User: What is the target?

Model: It is a hemerythrin-like metal-binding protein from Trichlorobacter lovleyi, possibly one domain of it. The site is a helical surface mixing aromatic and charged side chains. Every structure and binding effect here is computed, not measured.

User: The target sequence is: MALLLWGPMLEVGVKEIDTQHRKLVDLANELSDAQMAGKAKDVLGKTLSELVRYTVTHFSTEERLMDQHKYPAAVDHKQQHKDLVKTVSDFKAKFDKGDAALSQEIMHFLRDWLTKHIMNTDKAFARDLIQKGVK

The starting nanobody, numbered sequentially rather than by an antibody scheme, is: QVQLQESGGGLVQAGGSLRLSCAASGTTFTVHRMGWYRQAPGKQREWVAGIVLTFSTSYADFVKGRFTISRDNAKNTVFLQMNSLKPEDTAVYYCNRRDLMKGPPDEPWGKGTQVTVSS

Co-folded model of the target and the binder:
Amino acid sequence: MALLLWGPMLEVGVKEIDTQHRKLVDLANELSDAQMAGKAKDVLGKTLSELVRYTVTHFSTEERLMDQHKYPAAVDHKQQHKDLVKTVSDFKAKFDKGDAALSQEIMHFLRDWLTKHIMNTDKAFARDLIQKGVK
Amino acid sequence: QVQLQESGGGLVQAGGSLRLSCAASGTTFTVHRMGWYRQAPGKQREWVAGIVLTFSTSYADFVKGRFTISRDNAKNTVFLQMNSLKPEDTAVYYCNRRDLMKGPPDEPWGKGTQVTVSS
Repeated sequence: MALLLWGPMLEVGVKEIDTQHRKLVDLANELSDAQMAGKAKDVLGKTLSELVRYTVTHFSTEERLMDQHKYPAAVDHKQQHKDLVKTVSDFKAKFDKGDAALSQEIMHFLRDWLTKHIMNTDKAFARDLIQKGVK
Repeated sequence: QVQLQESGGGLVQAGGSLRLSCAASGTTFTVHRMGWYRQAPGKQREWVAGIVLTFSTSYADFVKGRFTISRDNAKNTVFLQMNSLKPEDTAVYYCNRRDLMKGPPDEPWGKGTQVTVSS
């Protein structure tokens, strides 16, 4: 069973954002599948690194659009981005040192965070973009 | 609904230490962000420290290096170790759960625990 099921409920209606959300979902599912299959630490580490890098890239895209279109709730939205990046970076540092393992608790945290962020915070942002003519 | 109970406050001389506890009960406690907050007389409630899961910690600048937030292995209790206490730390201390998506804590505030630091 995939950690996250891509579907219409996760679509926010802005093409660039939906494309990137789909990639995030795919990377999160790849990490979950590797963890459940008991893959070696170096495989998990590469997949985790890809997820962290793409997360930063995706957030940069959203924040650029927020600045370009002067999104009123940008400060609160960017704070959510900072919080996640800090949490996953702290985990990755511990994982790389051998001080933490990739657990179901961490995977469920990522699932819950991504689902809630996309469905609530990103949808609100996307509605603002759509009102301003962004596709 | 999660119920939060703060404890461990008291009267302490400047330079002393206290350890606050925040016990969570009620529904299954899925561990997102937990935080400590404080409210001094005549001031607004302010964030002090936060923890995500058991490992990702953050601190307000005014307490960095003096306070340590932690979480037990069962994840039902969050602690705030407060060292090198100053009279300015006198306040009622609260814990709360924070959904990362909703900004401010969405649980009702508890009664808190009084910390009084004498000079």

How do they meet?

Model: The binder's His32 in CDR1, Val52 and Leu53 in CDR2, and Leu100 in CDR3 surround the target's Phe109. Each trial mutates the template, meaning the best binder so far, and all contacts described run from binder to target.

User: The first trial combines S56G, S58A and D99S. Ser56 hydrogen-bonds to Asp90, Ser58 grazes Lys86, and Asp99 forms a salt bridge with Lys116. Is a gain in binding predicted?

Model: No, a large loss, with no reliable pose. Removing Ser56's hydroxyl may contribute, but the three effects cannot be separated.

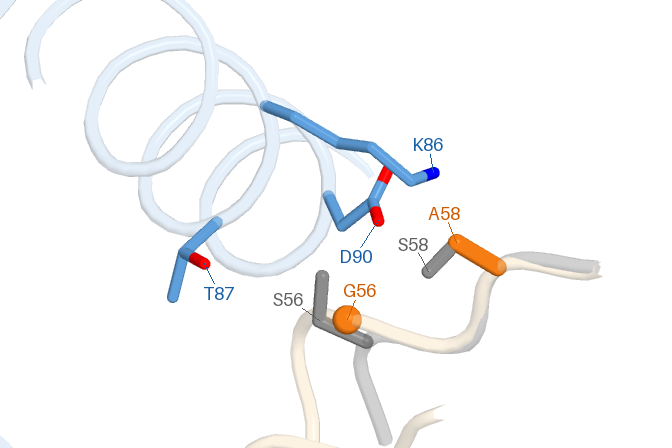
S56G and S58A overlaid on the template's pose near Lys86, Thr87 and Asp90, with old side chains gray, new ones orange and target residues blue. These views use one predicted model apiece and draw its polar contacts as dashes; the text goes by what most predictions agree on, which may be fewer bonds.

User: Next come V52D, S56E and S58T. Val52 rests against Thr87 and Phe109. Would the modelled grip be firmer?

Model: No, far weaker, and the placement is uncertain. Asp52 would bring charge against an aromatic ring, while Glu56 could repel the target's Asp90.

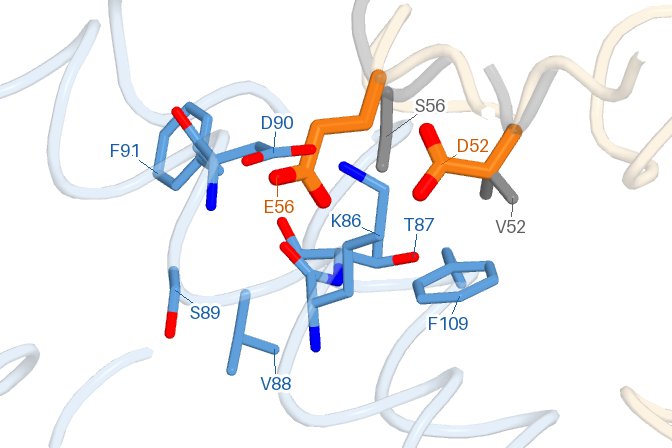
S56E and V52D overlaid near target Thr87, Asp90 and Phe109.

User: Take R33K, S56I and L100V. Arg33 brushes Asp83, and Leu100 contacts Phe109 and Trp113. Do the predictions prefer this variant?

Model: No, they strongly prefer the template, and the variant finds no dependable pose. Isoleucine cannot keep Ser56's hydrogen bond, and the shorter valine may not reach both rings.

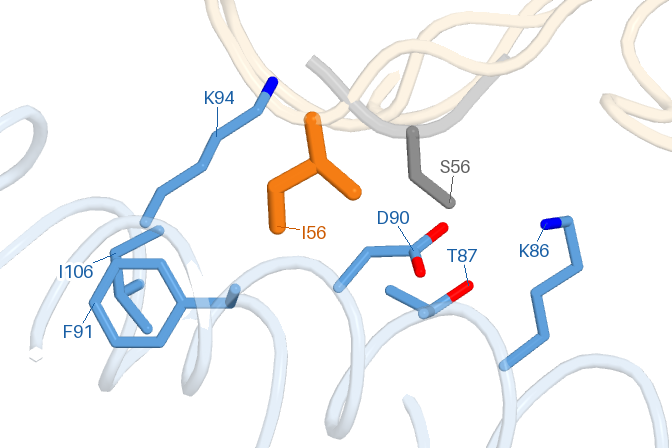
S56I beside target Thr87 and Asp90.

User: What about F55Y, S56I and S58K? Phe55 lies against Thr87, Asp90, Phe91 and Lys94. Is binding expected to rise?

Model: No, it falls sharply, leaving no trustworthy pose. Tyrosine's hydroxyl may crowd that patch, and Lys58 could repel the target's Lys86.

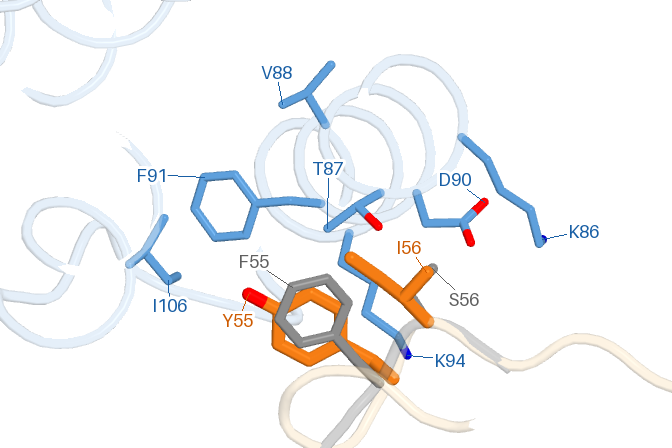
F55Y and S56I overlaid near target Asp90, Phe91 and Lys94.

User: With R33H, V52L and F55Y, at positions touching Asp83, Phe109 and Phe91 respectively, is a tighter hold predicted?

Model: No, a much looser one, without a settled pose. Ser56 is intact, so its replacement cannot explain every loss. Leucine's different branching or tyrosine's extra bulk may fit poorly.

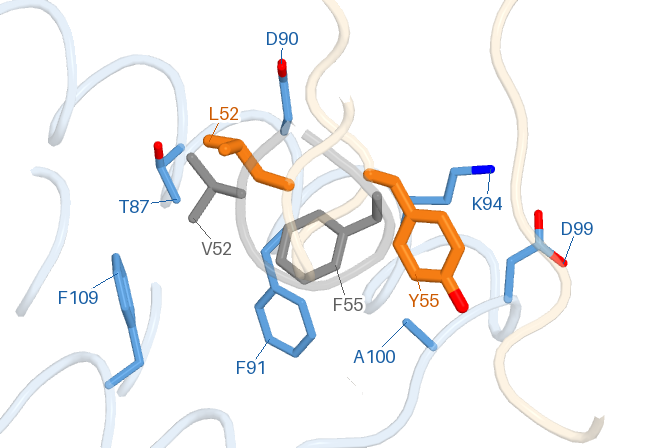
F55Y and V52L beside target Thr87, Phe91 and Phe109.

User: Consider F55Y, S56G and T57D. Thr57 hydrogen-bonds to Lys86 through the backbone. Does this beat the template in the model?

Model: No, the template binds far better, and the variant's position is unresolved. A backbone bond can survive a side-chain swap, so the other two mutations are plausible suspects, though Asp57 could distort the loop.

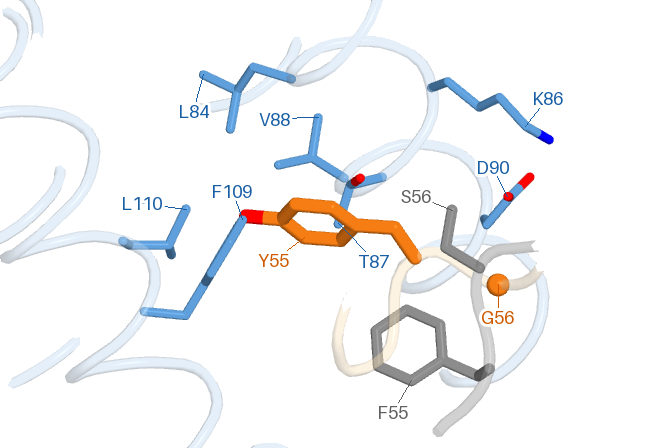
F55Y and S56G overlaid near target Lys86, Thr87 and Asp90.

User: Now S56Q, T57S and M101E. Met101, in CDR3, leans on Gln80, Lys116 and His117. Is this a predicted gain?

Model: No, a steep loss, with no credible pose. Glutamate replaces a flexible nonpolar chain with a charge that is costly to bury, and glutamine may be too long for position 56.

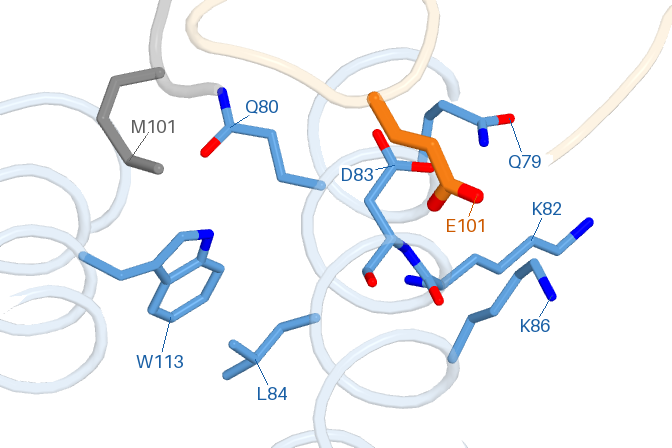
M101E overlaid near target Gln80, Asp83 and Trp113.

User: Suppose F55Q, D99S and L100M, where the old residues meet Phe91, Lys116 and Trp113 respectively. Should the computed hold strengthen?

Model: No, it weakens greatly, and no clear pose emerges. Glutamine probably cannot reproduce the broad nonpolar face of Phe55.

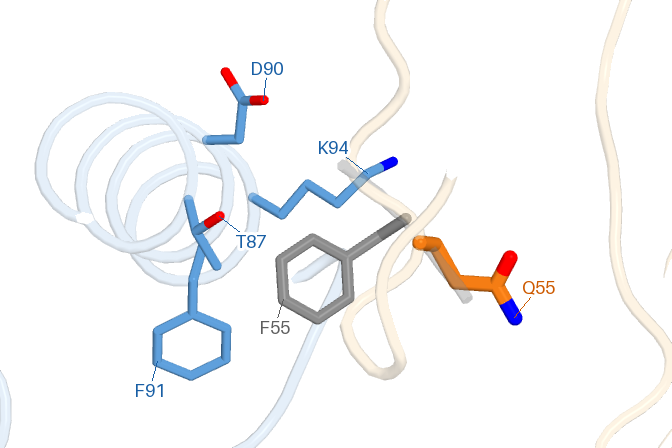
F55Q overlaid near target Thr87, Asp90, Phe91 and Lys94.

User: How about T30D, F55T and D99N? Thr30, in CDR1, has no lasting contact. Would the model favor this variant?

Model: No, it favors the template by far, and cannot place the variant reliably. Threonine likely leaves much of Phe55's patch uncovered, though its companions may also matter.

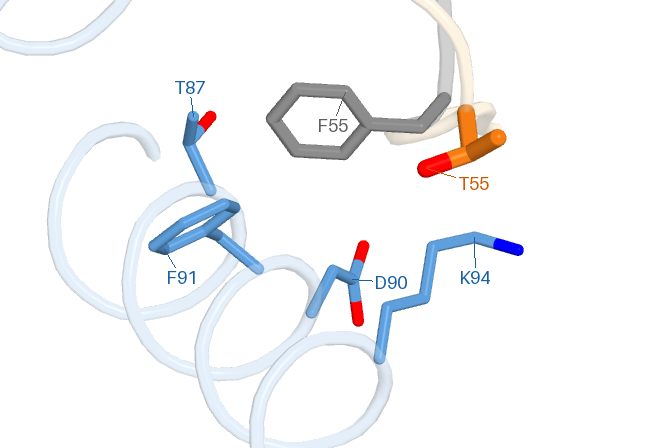
F55T overlaid near target Thr87, Asp90, Phe91 and Lys94.

User: Next are S58D, G103K and E107D. Ser58 only grazes Lys86, and CDR3's Gly103 and Glu107 make no stable contact. Is a binding gain expected?

Model: Yes, a clear one, and this becomes the template. Asp58 settles against the target's Lys86, Lys103 forms a salt bridge with Asp76, and Asp107 stays uninvolved. The pose shifts, bringing the binder's Val31 onto Phe109, Asp112 and Trp113. Complementary charges plausibly help, although no mutation is tested alone. Asp99 loses its bridge to Lys116, so that pairing appears dispensable.

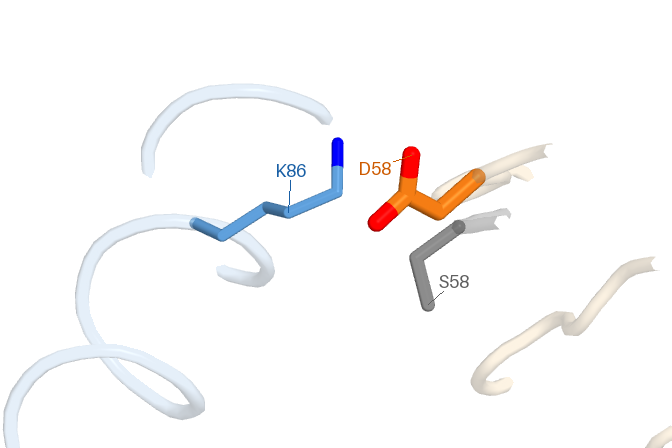
S58D beside target Lys86.

User: On that template, take V31L, V52N and M101Y. Val31 touches Phe109, Asp112, Trp113 and Lys116; Val52 touches Phe109; Met101 touches Trp113, Lys116 and His117. Is the predicted grip firmer?

Model: No, much weaker, with no convincing pose. Leucine and tyrosine may overfill their spaces, while asparagine puts a polar group against the target's Phe109.

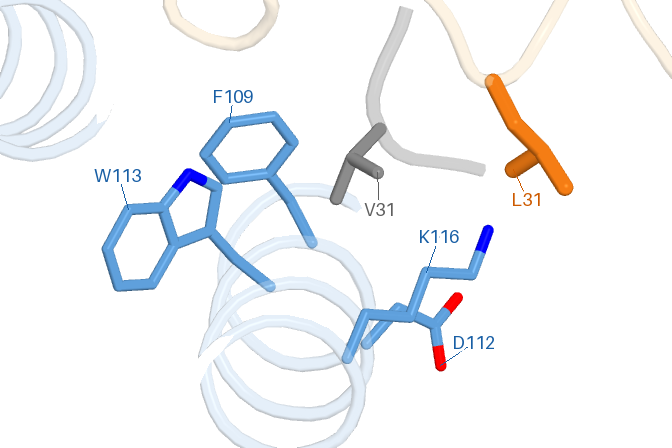
V31L overlaid near target Phe109, Asp112, Trp113 and Lys116.

User: What of V52S, L53I and R98K? Leu53 contacts Glu105, Ile106 and Phe109, while Arg98 has no regular partner. Which design binds better computationally?

Model: The template, by a wide margin; the variant has no definite pose. Serine offers less nonpolar surface, and isoleucine branches nearer the backbone, so both may spoil the fit around Phe109.

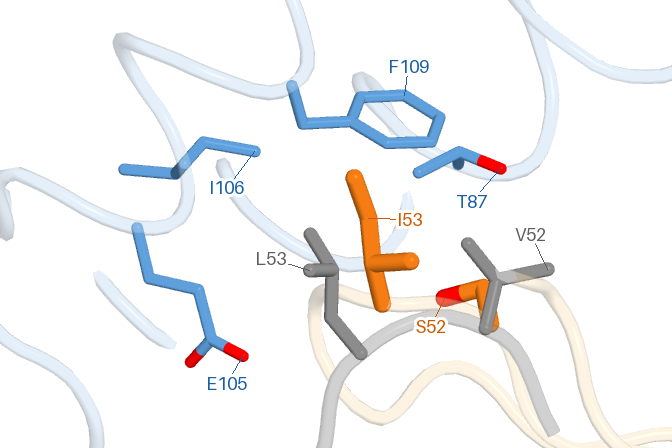
L53I and V52S overlaid near target Glu105, Ile106 and Phe109.

User: Then F29N, T30N and S56T. Phe29 rests on Glu105, Thr30 skims Phe109, Asp112 and Lys116, and Ser56 still bonds to Asp90. Does predicted binding improve?

Model: No, it drops heavily, and the pose is uncertain. Threonine keeps a hydroxyl, so a missing donor is not the explanation. Its methyl group or the CDR1 mutations could be responsible.

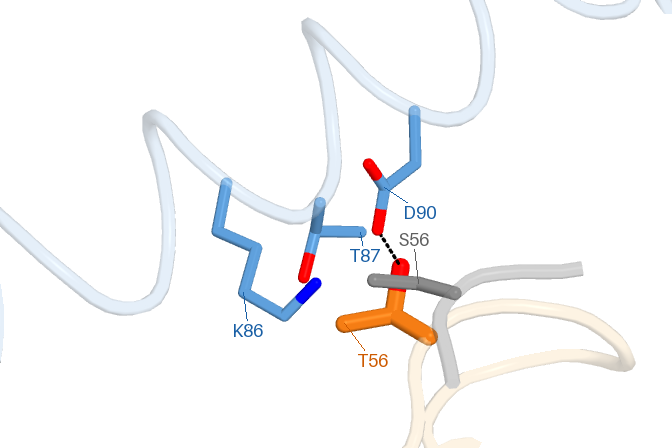
S56T beside target Lys86, Thr87 and Asp90.

User: Consider F29A, F55Y and S56D. Phe55 now also reaches Ile106. Would the modelled hold tighten?

Model: No, it loosens greatly, with no reliable placement. Asp56 would face the like-charged Asp90, and alanine removes the ring that lay against Glu105.

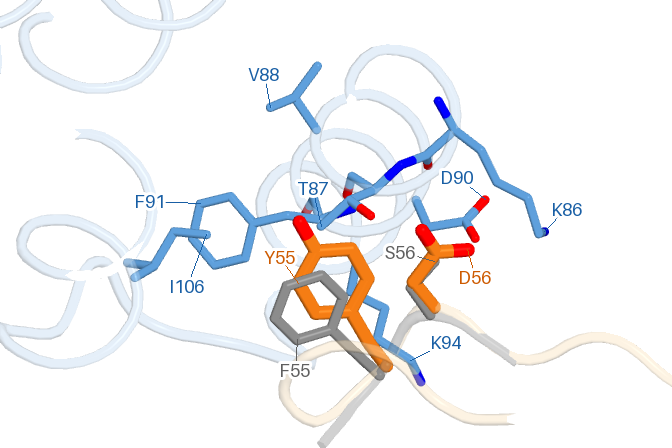
F55Y and S56D overlaid near target Asp90, Phe91 and Ile106.

User: Now V31R, R98K and K103N. Val31 sits against Phe109 and Trp113, and Lys103 pairs with Asp76. Do the predictions prefer this variant?

Model: No, the template binds plainly better. Arg31 contacts His108 and Phe109 and forms a salt bridge with Asp112, but leaves Trp113 and approaches the target's positive Arg111. Asn103 touches Asp76 without a salt bridge, Lys98 makes no stable contact, and Leu53 loses Ile106. The repulsion and lost interactions probably outweigh the new bridge.

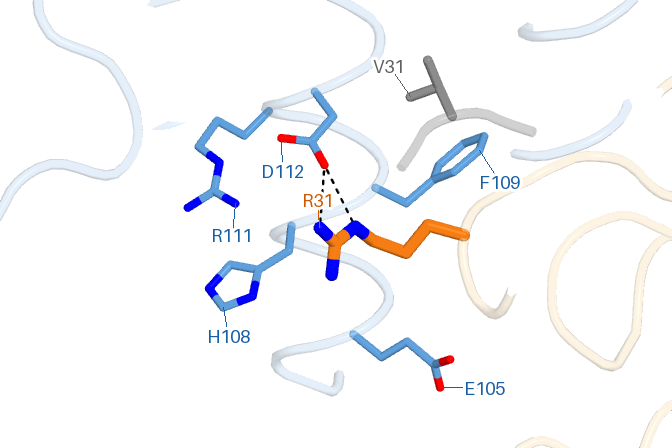
V31R near target His108, Phe109, Arg111 and Asp112, with the old binder laid onto the new pose.

User: Take T30S, V52I and P104K. Thr30 skims Asp112 and its neighbors, Val52 meets Phe109, and Pro104 has no lasting contact. Is a gain predicted?

Model: Yes, a clear gain, making this the template. Ser30 hydrogen-bonds to the target's Asp112, Ile52 stays on Phe109, and Lys104 finds no steady partner. Leu53 again loses Ile106, so that contact seems optional. The new bond may help, and isoleucine enlarges valine while keeping its branching, but neither effect is isolated.

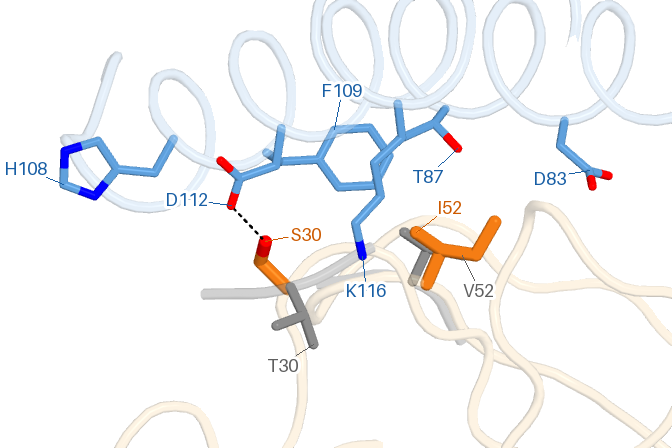
V52I and T30S beside target Phe109 and Asp112.

User: Which design is best overall?

Model: That one, carrying T30S, V52I, S58D, G103K, P104K and E107D. It is predicted to bind far better than the start, with moderate confidence in its interface.

Its sequence is: QVQLQESGGGLVQAGGSLRLSCAASGTTFSVHRMGWYRQAPGKQREWVAGIILTFSTDYADFVKGRFTISRDNAKNTVFLQMNSLKPEDTAVYYCNRRDLMKKKPDDPWGKGTQVTVSS

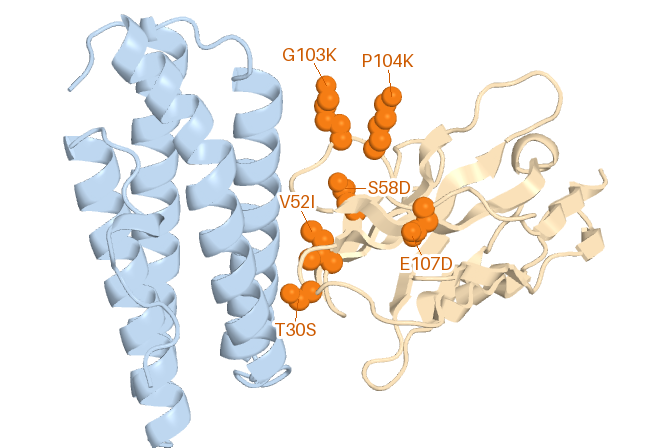
The final complex, with the target pale blue, the binder pale orange and side chains differing from the start as orange spheres.

User: What does this target want from a binder?

Model: The predictions favor nonpolar side chains around the target's Phe109 and Trp113, supplied by Val31, Ile52, Leu53, Leu100 and Met101, with Phe55 covering Phe91. They favor small hydrogen-bonding residues, Ser30 for Asp112 and Ser56 for Asp90, alongside Thr57's backbone bond to Lys86. Charges should complement the target: Arg33 with Asp83, Lys103 with Asp76, and Asp58 beside Lys86.

Since mutations always come in groups, the cautions are inferences. Every variant replacing Phe55 or Ser56 fares far worse, so keep both. Avoid polar residues at binder position 52, bulkier ones at 31, and like charges near the target's Asp90 or Arg111.